Good morning. The surface we want to cover today poses a mixed chemical problem. Its middle is greasy, with Phe19, Phe39, Leu77, Leu81 and Val82, yet charged and polar groups stand all around it: Arg43, Asp46, Tyr47, Arg74 and Lys22. A binder has to bury the first set without stranding the second. The target is UPF0251 protein CVV60_01365, a bacterial protein, and the chain shown may be only one domain of it.

Target sequence: MPRPQKPRYICHQPEHLVFGPKGKRANSQDRLNMLIDEFETVRLIDYLGYTQEEAAEQMQVARTTVQRIYNDARKKLAASLVDGKIIVIEGGEITMCDEDCDKCLEPLRLRKRQGRNRFQ

The binder is a three-helix miniprotein of 63 residues. Helix 1 lies along the greasy middle, helix 2 reaches Tyr47, and helix 3 covers the loop from Val18 to Lys22.

Starting binder: SDEPFDEEELDILISLMAALMVAAWEGDKEKARRAFEKYGDRLDPENREMIEELYQDVLERLG

A model of the two together, with the target as the first chain:
Amino acid sequence: MPRPQKPRYICHQPEHLVFGPKGKRANSQDRLNMLIDEFETVRLIDYLGYTQEEAAEQMQVARTTVQRIYNDARKKLAASLVDGKIIVIEGGEITMCDEDCDKCLEPLRLRKRQGRNRFQ
Amino acid sequence: SDEPFDEEELDILISLMAALMVAAWEGDKEKARRAFEKYGDRLDPENREMIEELYQDVLERLG
């Protein structure tokens, strides 16, 4: 029986983000593909300050899956700087969370909450 | 044979790169500036120069 692969829930998908040193790369071999779930994991942990458990809960995967994705992402970011490679963020097995999904509402929910009273 | 960055330097670089990538993704130029100001002086000068090029590209892209 094939094991179904769980998509990673993503609140926002970056559109064709290319990230790297100024100037042209000599060829496509100077590019490093960062998967969208890899970027999301770094965003949750390093930018938003989530623990690995919180990130796993948000992405609906096991904590050990987050640890693997995070370690891979960190290696790619470091390699990008050392080798002068352009990071292209695309791909990955992802599912976009709609706005009513609790796991994707934190950034939008915080903005909406600041715009109105929470309760009576 | 040595790792390109020690662990503390790598953590700072990753935090700064994450913030710059988010700023570029959201189109938020001020976020990029705050991130570079927050983390840039904590990096070894050579690493700071390397990532400053990335920071300037983000600013130019956001106009």

Please keep one caution in mind: every structure and every outcome I describe is computed by a prediction model, not measured, and real binding may differ. Each variant is built on the template, meaning the best design so far.

We begin with V22D/K31I, on helices 1 and 2. This variant scores far below the template. In the template, binder Val22 packs against target Arg43 and Tyr47, while Lys31 hydrogen-bonds to Tyr47. The model places neither new side chain reliably, so no new contacts can be read. Losing a nonpolar group at 22 and a polar one at 31 may both hurt, but the pair doesn't say which matters more.

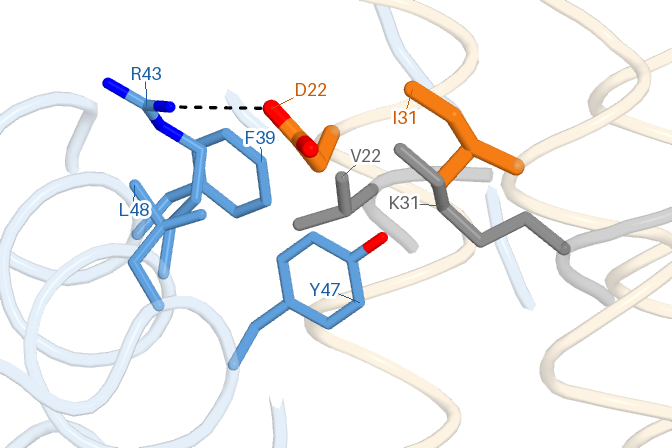
V22D/K31I near target residues Phe39, Arg43, Tyr47 and Leu48, with the old side chains gray, the new ones orange and the target's residues blue. Throughout, dashed lines are the polar contacts of just the one model drawn; some don't hold up in repeat predictions, and the text doesn't count them.

Next comes L20A/E53D, one substitution on helix 1 and one on helix 3. The modelled interface deteriorates badly. Residue 20 only grazes target Phe19 before and after. Glu53 rests on Pro21, whereas the shorter Asp53 holds no steady contact, and binder Pro4 also loses Val82. Shorter reach at 53 is a plausible cause, though L20A could contribute.

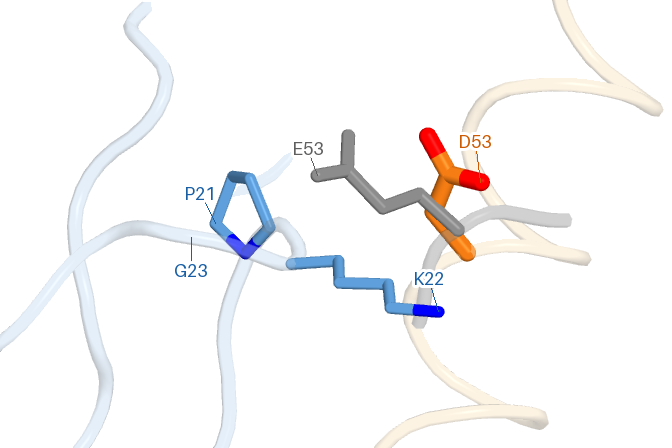
E53D on helix 3, with target residues Pro21, Lys22 and Gly23.

Now a single substitution on helix 3, L54P. It is a better predicted binder, and it becomes the template. Leu54 packs on target Phe19; Pro54 keeps that contact and adds Gly20 and Pro21. Proline often disturbs a helix, but here its compact nonpolar ring seems to suit the loop. Elsewhere, Met17 gains Phe19 and Met21 gives up Ile89.

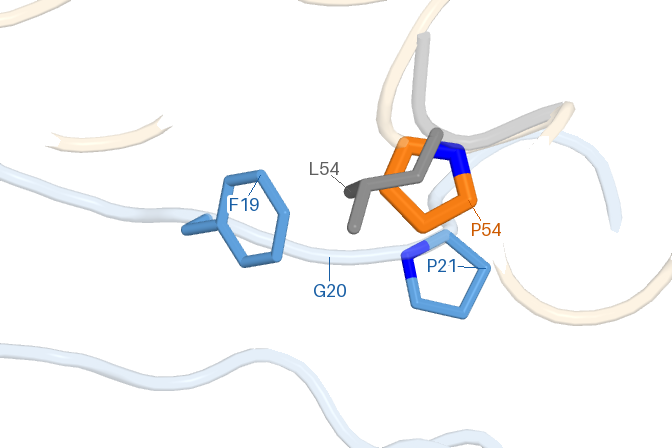
L54P facing target residues Phe19, Gly20 and Pro21.

On that new template we try M17Q/R61Q. Predicted affinity falls. Met17 packs on target Phe19, Leu77 and Leu81; Gln17 keeps the two leucines and hydrogen-bonds to Ser80, but loses Phe19. At the far end of helix 3, the Arg61 side chain hydrogen-bonds to the backbone of Val18, and Gln61 scarcely reaches it. A polar group among greasy neighbors probably costs something, though the two changes remain entangled.

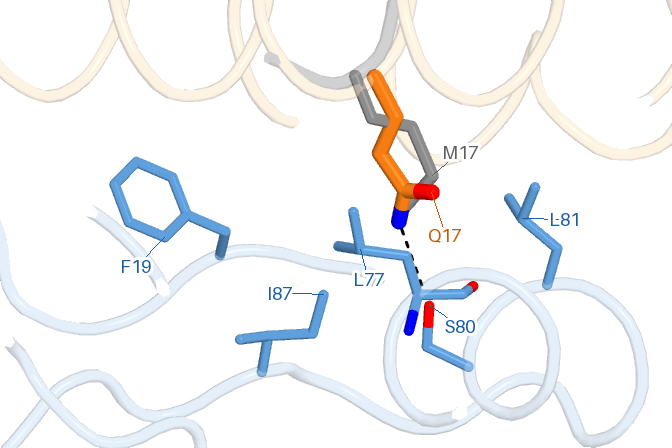
M17Q among target residues Phe19, Leu77, Ser80, Leu81 and Ile87.

The same two positions change again in M17R/R61H, also a poorer predicted binder than the template. Arg17 still lies on Leu77 and Leu81 but misses Phe19, and His61 makes no lasting contact. The whole binder shifts, and Pro54 loses Phe19 too. Putting a charge in a nonpolar patch is a likely penalty, again not separable from the loss of Arg61.

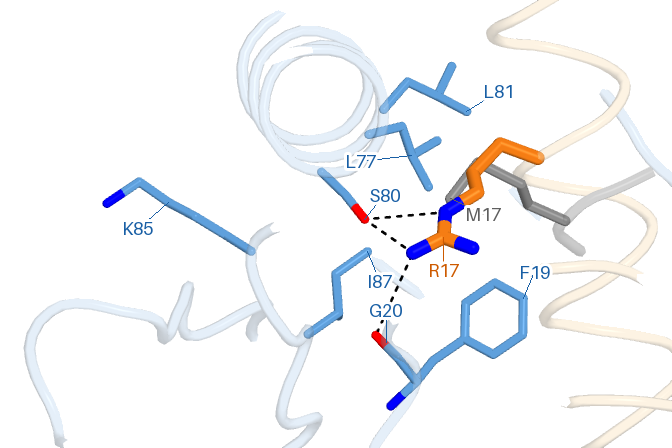
M17R with target residues Phe19, Gly20, Leu77, Ser80, Leu81, Lys85 and Ile87.

Further along helix 1 we have A18S/W25R, which is predicted to be strongly deleterious. Trp25 spreads over target His12, Pro14, Leu17, Phe39 and Arg43. Arg25 keeps only Phe39 from that set and adds a hydrogen bond to the backbone of Gln13. Ser18, for its part, now packs on Asp46. The loss of a large aromatic surface may well dominate, but the pair leaves that unproven.

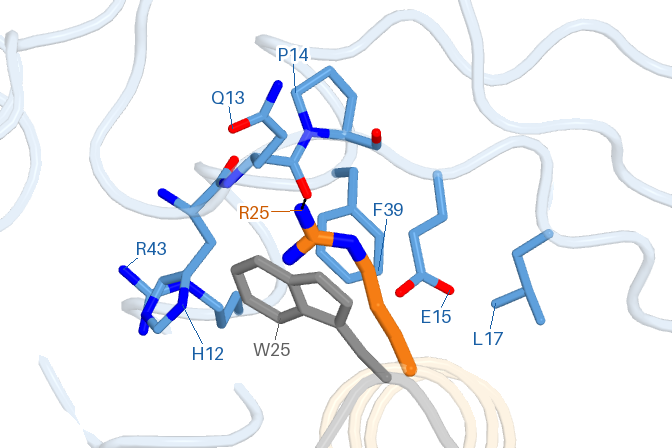
W25R beside target residues His12, Gln13, Pro14, Glu15, Leu17, Phe39 and Arg43.

Consider F5V/D57E, which touches the N-terminal loop and helix 3. It scores far below the template. Phe5 packs on target Ala78 and Val82, and the smaller Val5 just grazes Val82. Glu57, like Asp57, stays against Lys22. Lost aromatic bulk at 5 is the more visible change, so it is the likelier culprit, though D57E is not cleared.

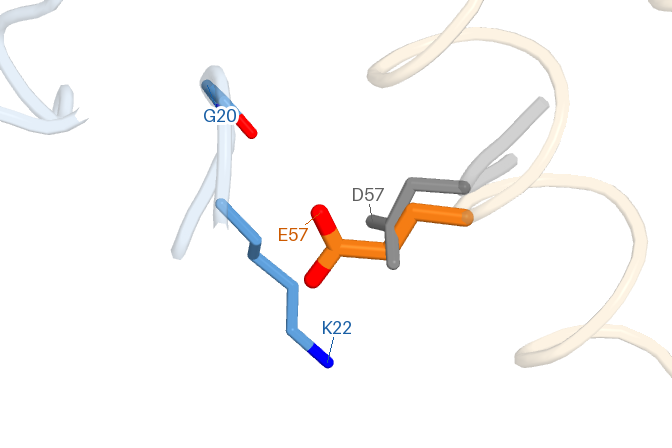
D57E on helix 3, with target residues Gly20 and Lys22.

Here is a gentle-looking pair, E26D/K31R, in which both charges are kept. The modelled interface nonetheless deteriorates sharply. Glu26 has no steady partner, and Asp26 only skims His12. Arg31 retains both the hydrogen bond and the packing that Lys31 has with target Tyr47. The contacts don't account for a drop this large.

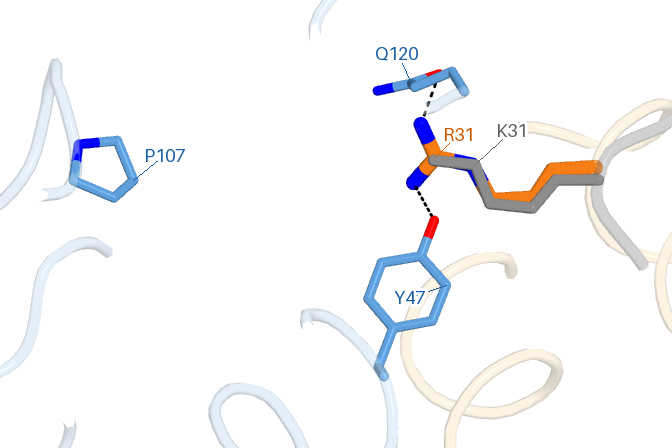
K31R, from the variant E26D/K31R, near target residues Tyr47, Pro107 and Gln120.

So what does K31R do alone? Its predicted affinity also falls far, so this substitution is enough for a large loss without E26D. Once more Arg31 keeps its contacts with Tyr47, while Glu53, on another helix, lets go of Pro21. Arginine is bulkier than lysine, which might matter, but nothing in the contacts settles it.

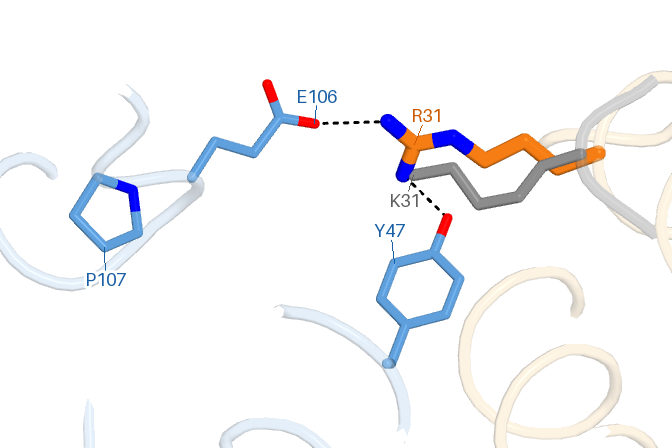
K31R as a single substitution, with target residues Tyr47, Glu106 and Pro107.

We return to helix 1 with S15T/V22T, a far poorer predicted binder than the template. Thr15 now packs on Tyr47, but Thr22 hardly touches Arg43, where Val22 covers both Arg43 and Tyr47. The pose moves: Trp25 loses Phe39, Lys31 loses its hydrogen bond to Tyr47, and binder Asp11 ends up near target Asp46. Those two like charges should repel, though which substitution drives the shift is unclear.

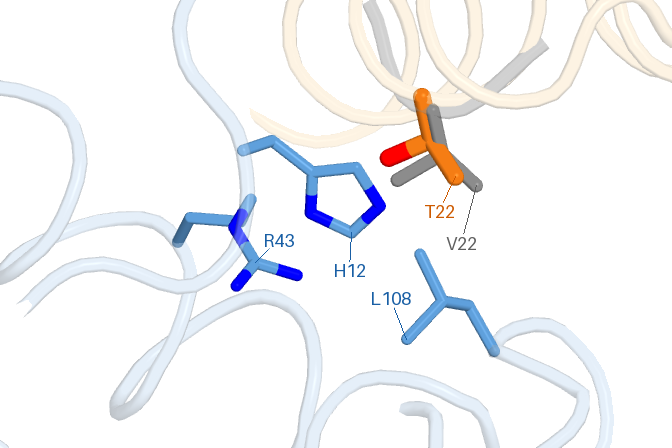
V22T near target residues His12, Arg43 and Leu108, with the old binder laid onto the new pose.

Back on helix 3 is E53I, alone this time. It is predicted to be deleterious. Glu53 packs on target Pro21; Ile53 only brushes Pro21 and Lys22. An acid beside a lysine is a sensible match, and isoleucine gives that up.

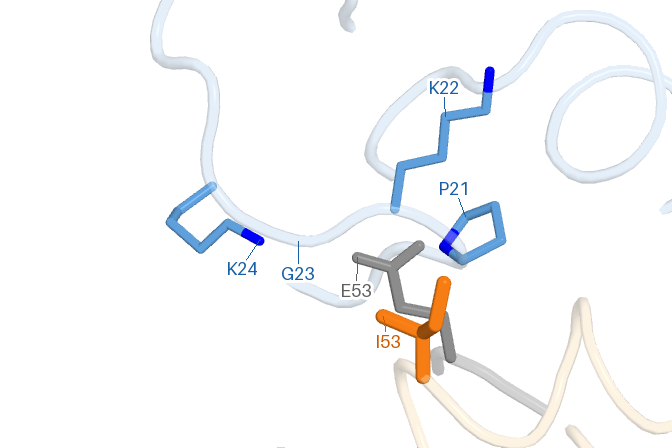
E53I with target residues Pro21, Lys22, Gly23 and Lys24.

Then we have D11E/E26M, both on helix 1, and this variant ranks far below the template. Asp11 forms a salt bridge with target Arg74, but Glu11 barely meets it, despite carrying the same charge. Met26 gains packing on Tyr47, while Ile14 loses Asp46 and Glu53 loses Pro21. Side-chain length at 11 may be the issue, although E26M could share the blame.

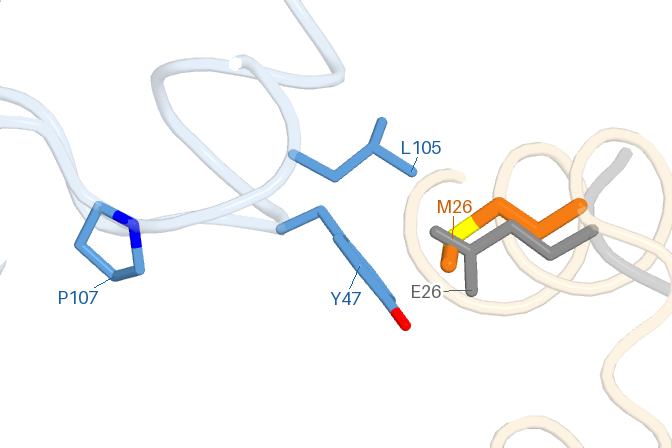
E26M near target residues Tyr47, Leu105 and Pro107.

Position 22 comes up by itself in V22R. Predicted affinity drops steeply. The model finds no dependable placement for Arg22, so the packing of Val22 on Arg43 and Tyr47 has no visible replacement. Repulsion from Arg43 can't be the general explanation, because the variant with Asp22 also does badly. What Asp, Thr and Arg share is greater polarity than valine.

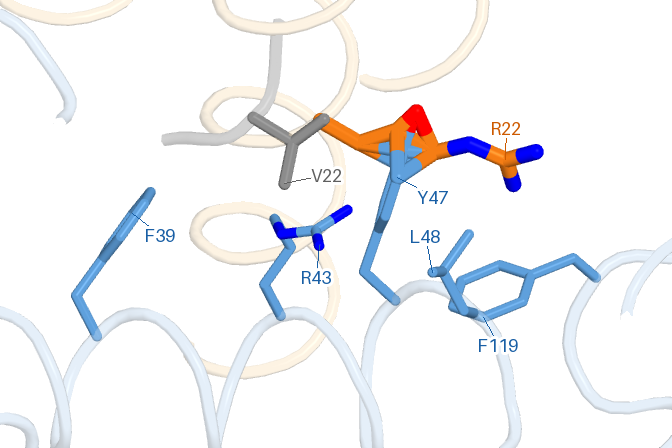
V22R with target residues Phe39, Arg43, Tyr47, Leu48 and Phe119.

Now two larger side chains together, I14F/A18Y. The modelled interface is far worse. Ile14 packs on target Asp46, Arg74 and Leu77, and small Ala18 lies close to Val42, Asp46 and Tyr47. Neither aromatic replacement is placed with confidence. Crowding is a reasonable guess, but we can't assign it to one position.

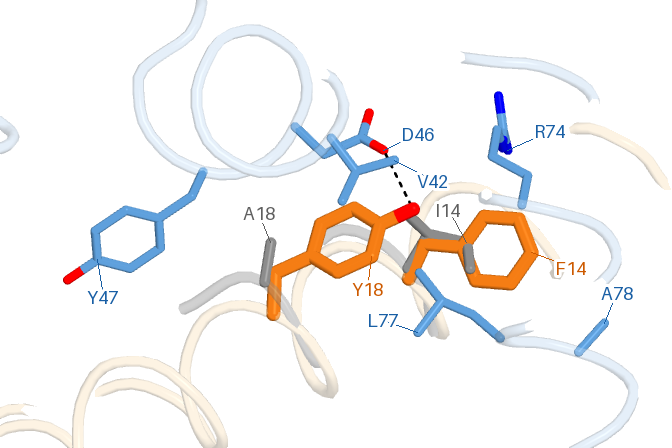
I14F/A18Y near target residues Val42, Asp46, Tyr47, Arg74, Leu77 and Ala78.

Two glutamines follow, A24Q/D57Q. This variant scores above the template and replaces it, so both substitutions are carried forward with L54P. Ala24 has no steady contact; Gln24 packs on target Leu17, and its side chain hydrogen-bonds to the backbone of Val18. Gln57 keeps Lys22 and adds Pro21, and Arg61 now packs on Val18. Extra polar reach toward the loop probably helps, but the gain belongs to the pair.

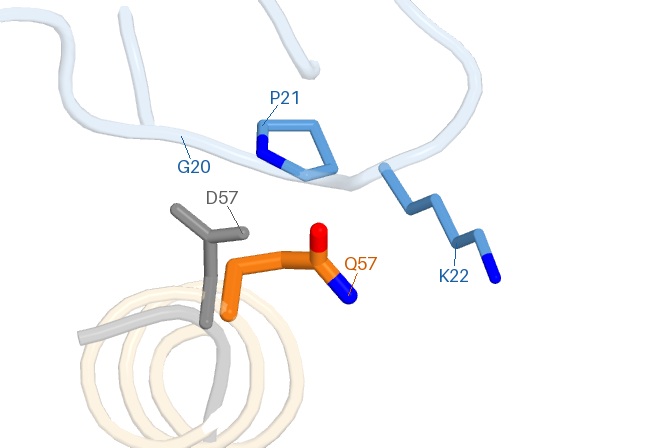
D57Q facing target residues Gly20, Pro21 and Lys22.

On this template, L10Y is a poorer predicted binder. That is surprising from the contacts: Leu10 packs on target Arg74, while Tyr10 does the same, adds Ala78 and hydrogen-bonds to the backbone of Arg74. More contacts don't translate into a better prediction, and the model offers no clear reason.

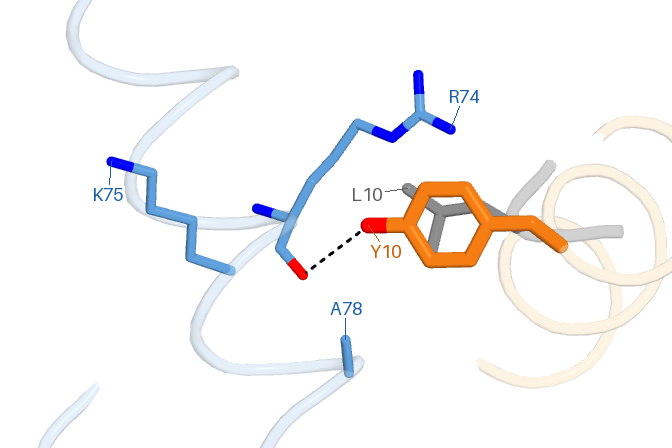
L10Y with target residues Arg74, Lys75 and Ala78.

K38R, on helix 2, is predicted to be neutral, and the template stands. Neither Lys38 nor Arg38 has a steady target contact, and the charge is unchanged, so little difference is expected.

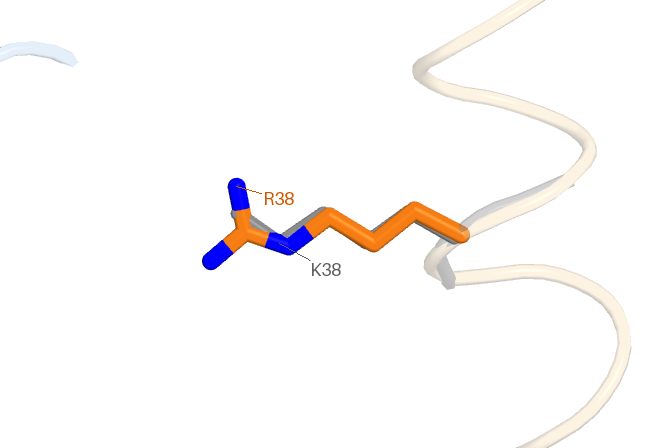
K38R on helix 2, with no target residue close enough to be drawn.

Finally, R61A: the modelled interface deteriorates. Arg61 packs on target Val18 and hydrogen-bonds to its backbone through the side chain; Ala61 does neither. With only one substitution, the loss can be tied to Arg61, probably through its missing polar reach.

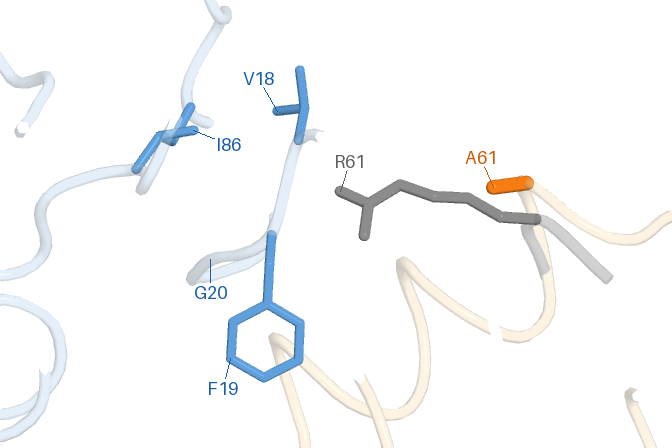
R61A near target residues Val18, Phe19, Gly20 and Ile86.

The best design therefore carries L54P/A24Q/D57Q, and it is predicted to be a far better binder than the starting one.

Best design: SDEPFDEEELDILISLMAALMVAQWEGDKEKARRAFEKYGDRLDPENREMIEEPYQQVLERLG

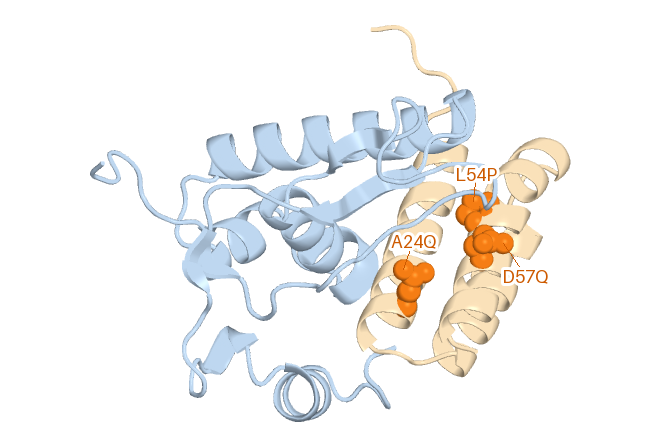
The whole final complex, with the target pale blue, the binder pale orange and the side chains that differ from the start shown as orange spheres.

What, then, does this target want from a binder? The predictions favor a nonpolar face on helix 1. Val22 should stay valine among the residues tried, since every polar or charged replacement does badly, most clearly arginine on its own. Met17 and Trp25 look best left nonpolar and broad, and Phe5 aromatic, though those trials each mix two changes. Ile14 and Ala18 appear to have little room for larger aromatics, with the same doubt. Leu10 is favored over tyrosine.

Around that face, particular polar groups matter. Lys31 is preferred to arginine beside Tyr47, for reasons the contacts don't reveal. Asp11 suits Arg74, and its longer cousin may not. Along the loop, the predictions favor Glu53 near Pro21 and Lys22, compact Pro54 against Phe19 and Gly20, and Arg61 reaching Val18. Gln24 and Gln57 help as a pair. The things to avoid are polar groups in the greasy center, shortened side chains at the loop, and the assumption that keeping a charge, or adding a contact, is enough.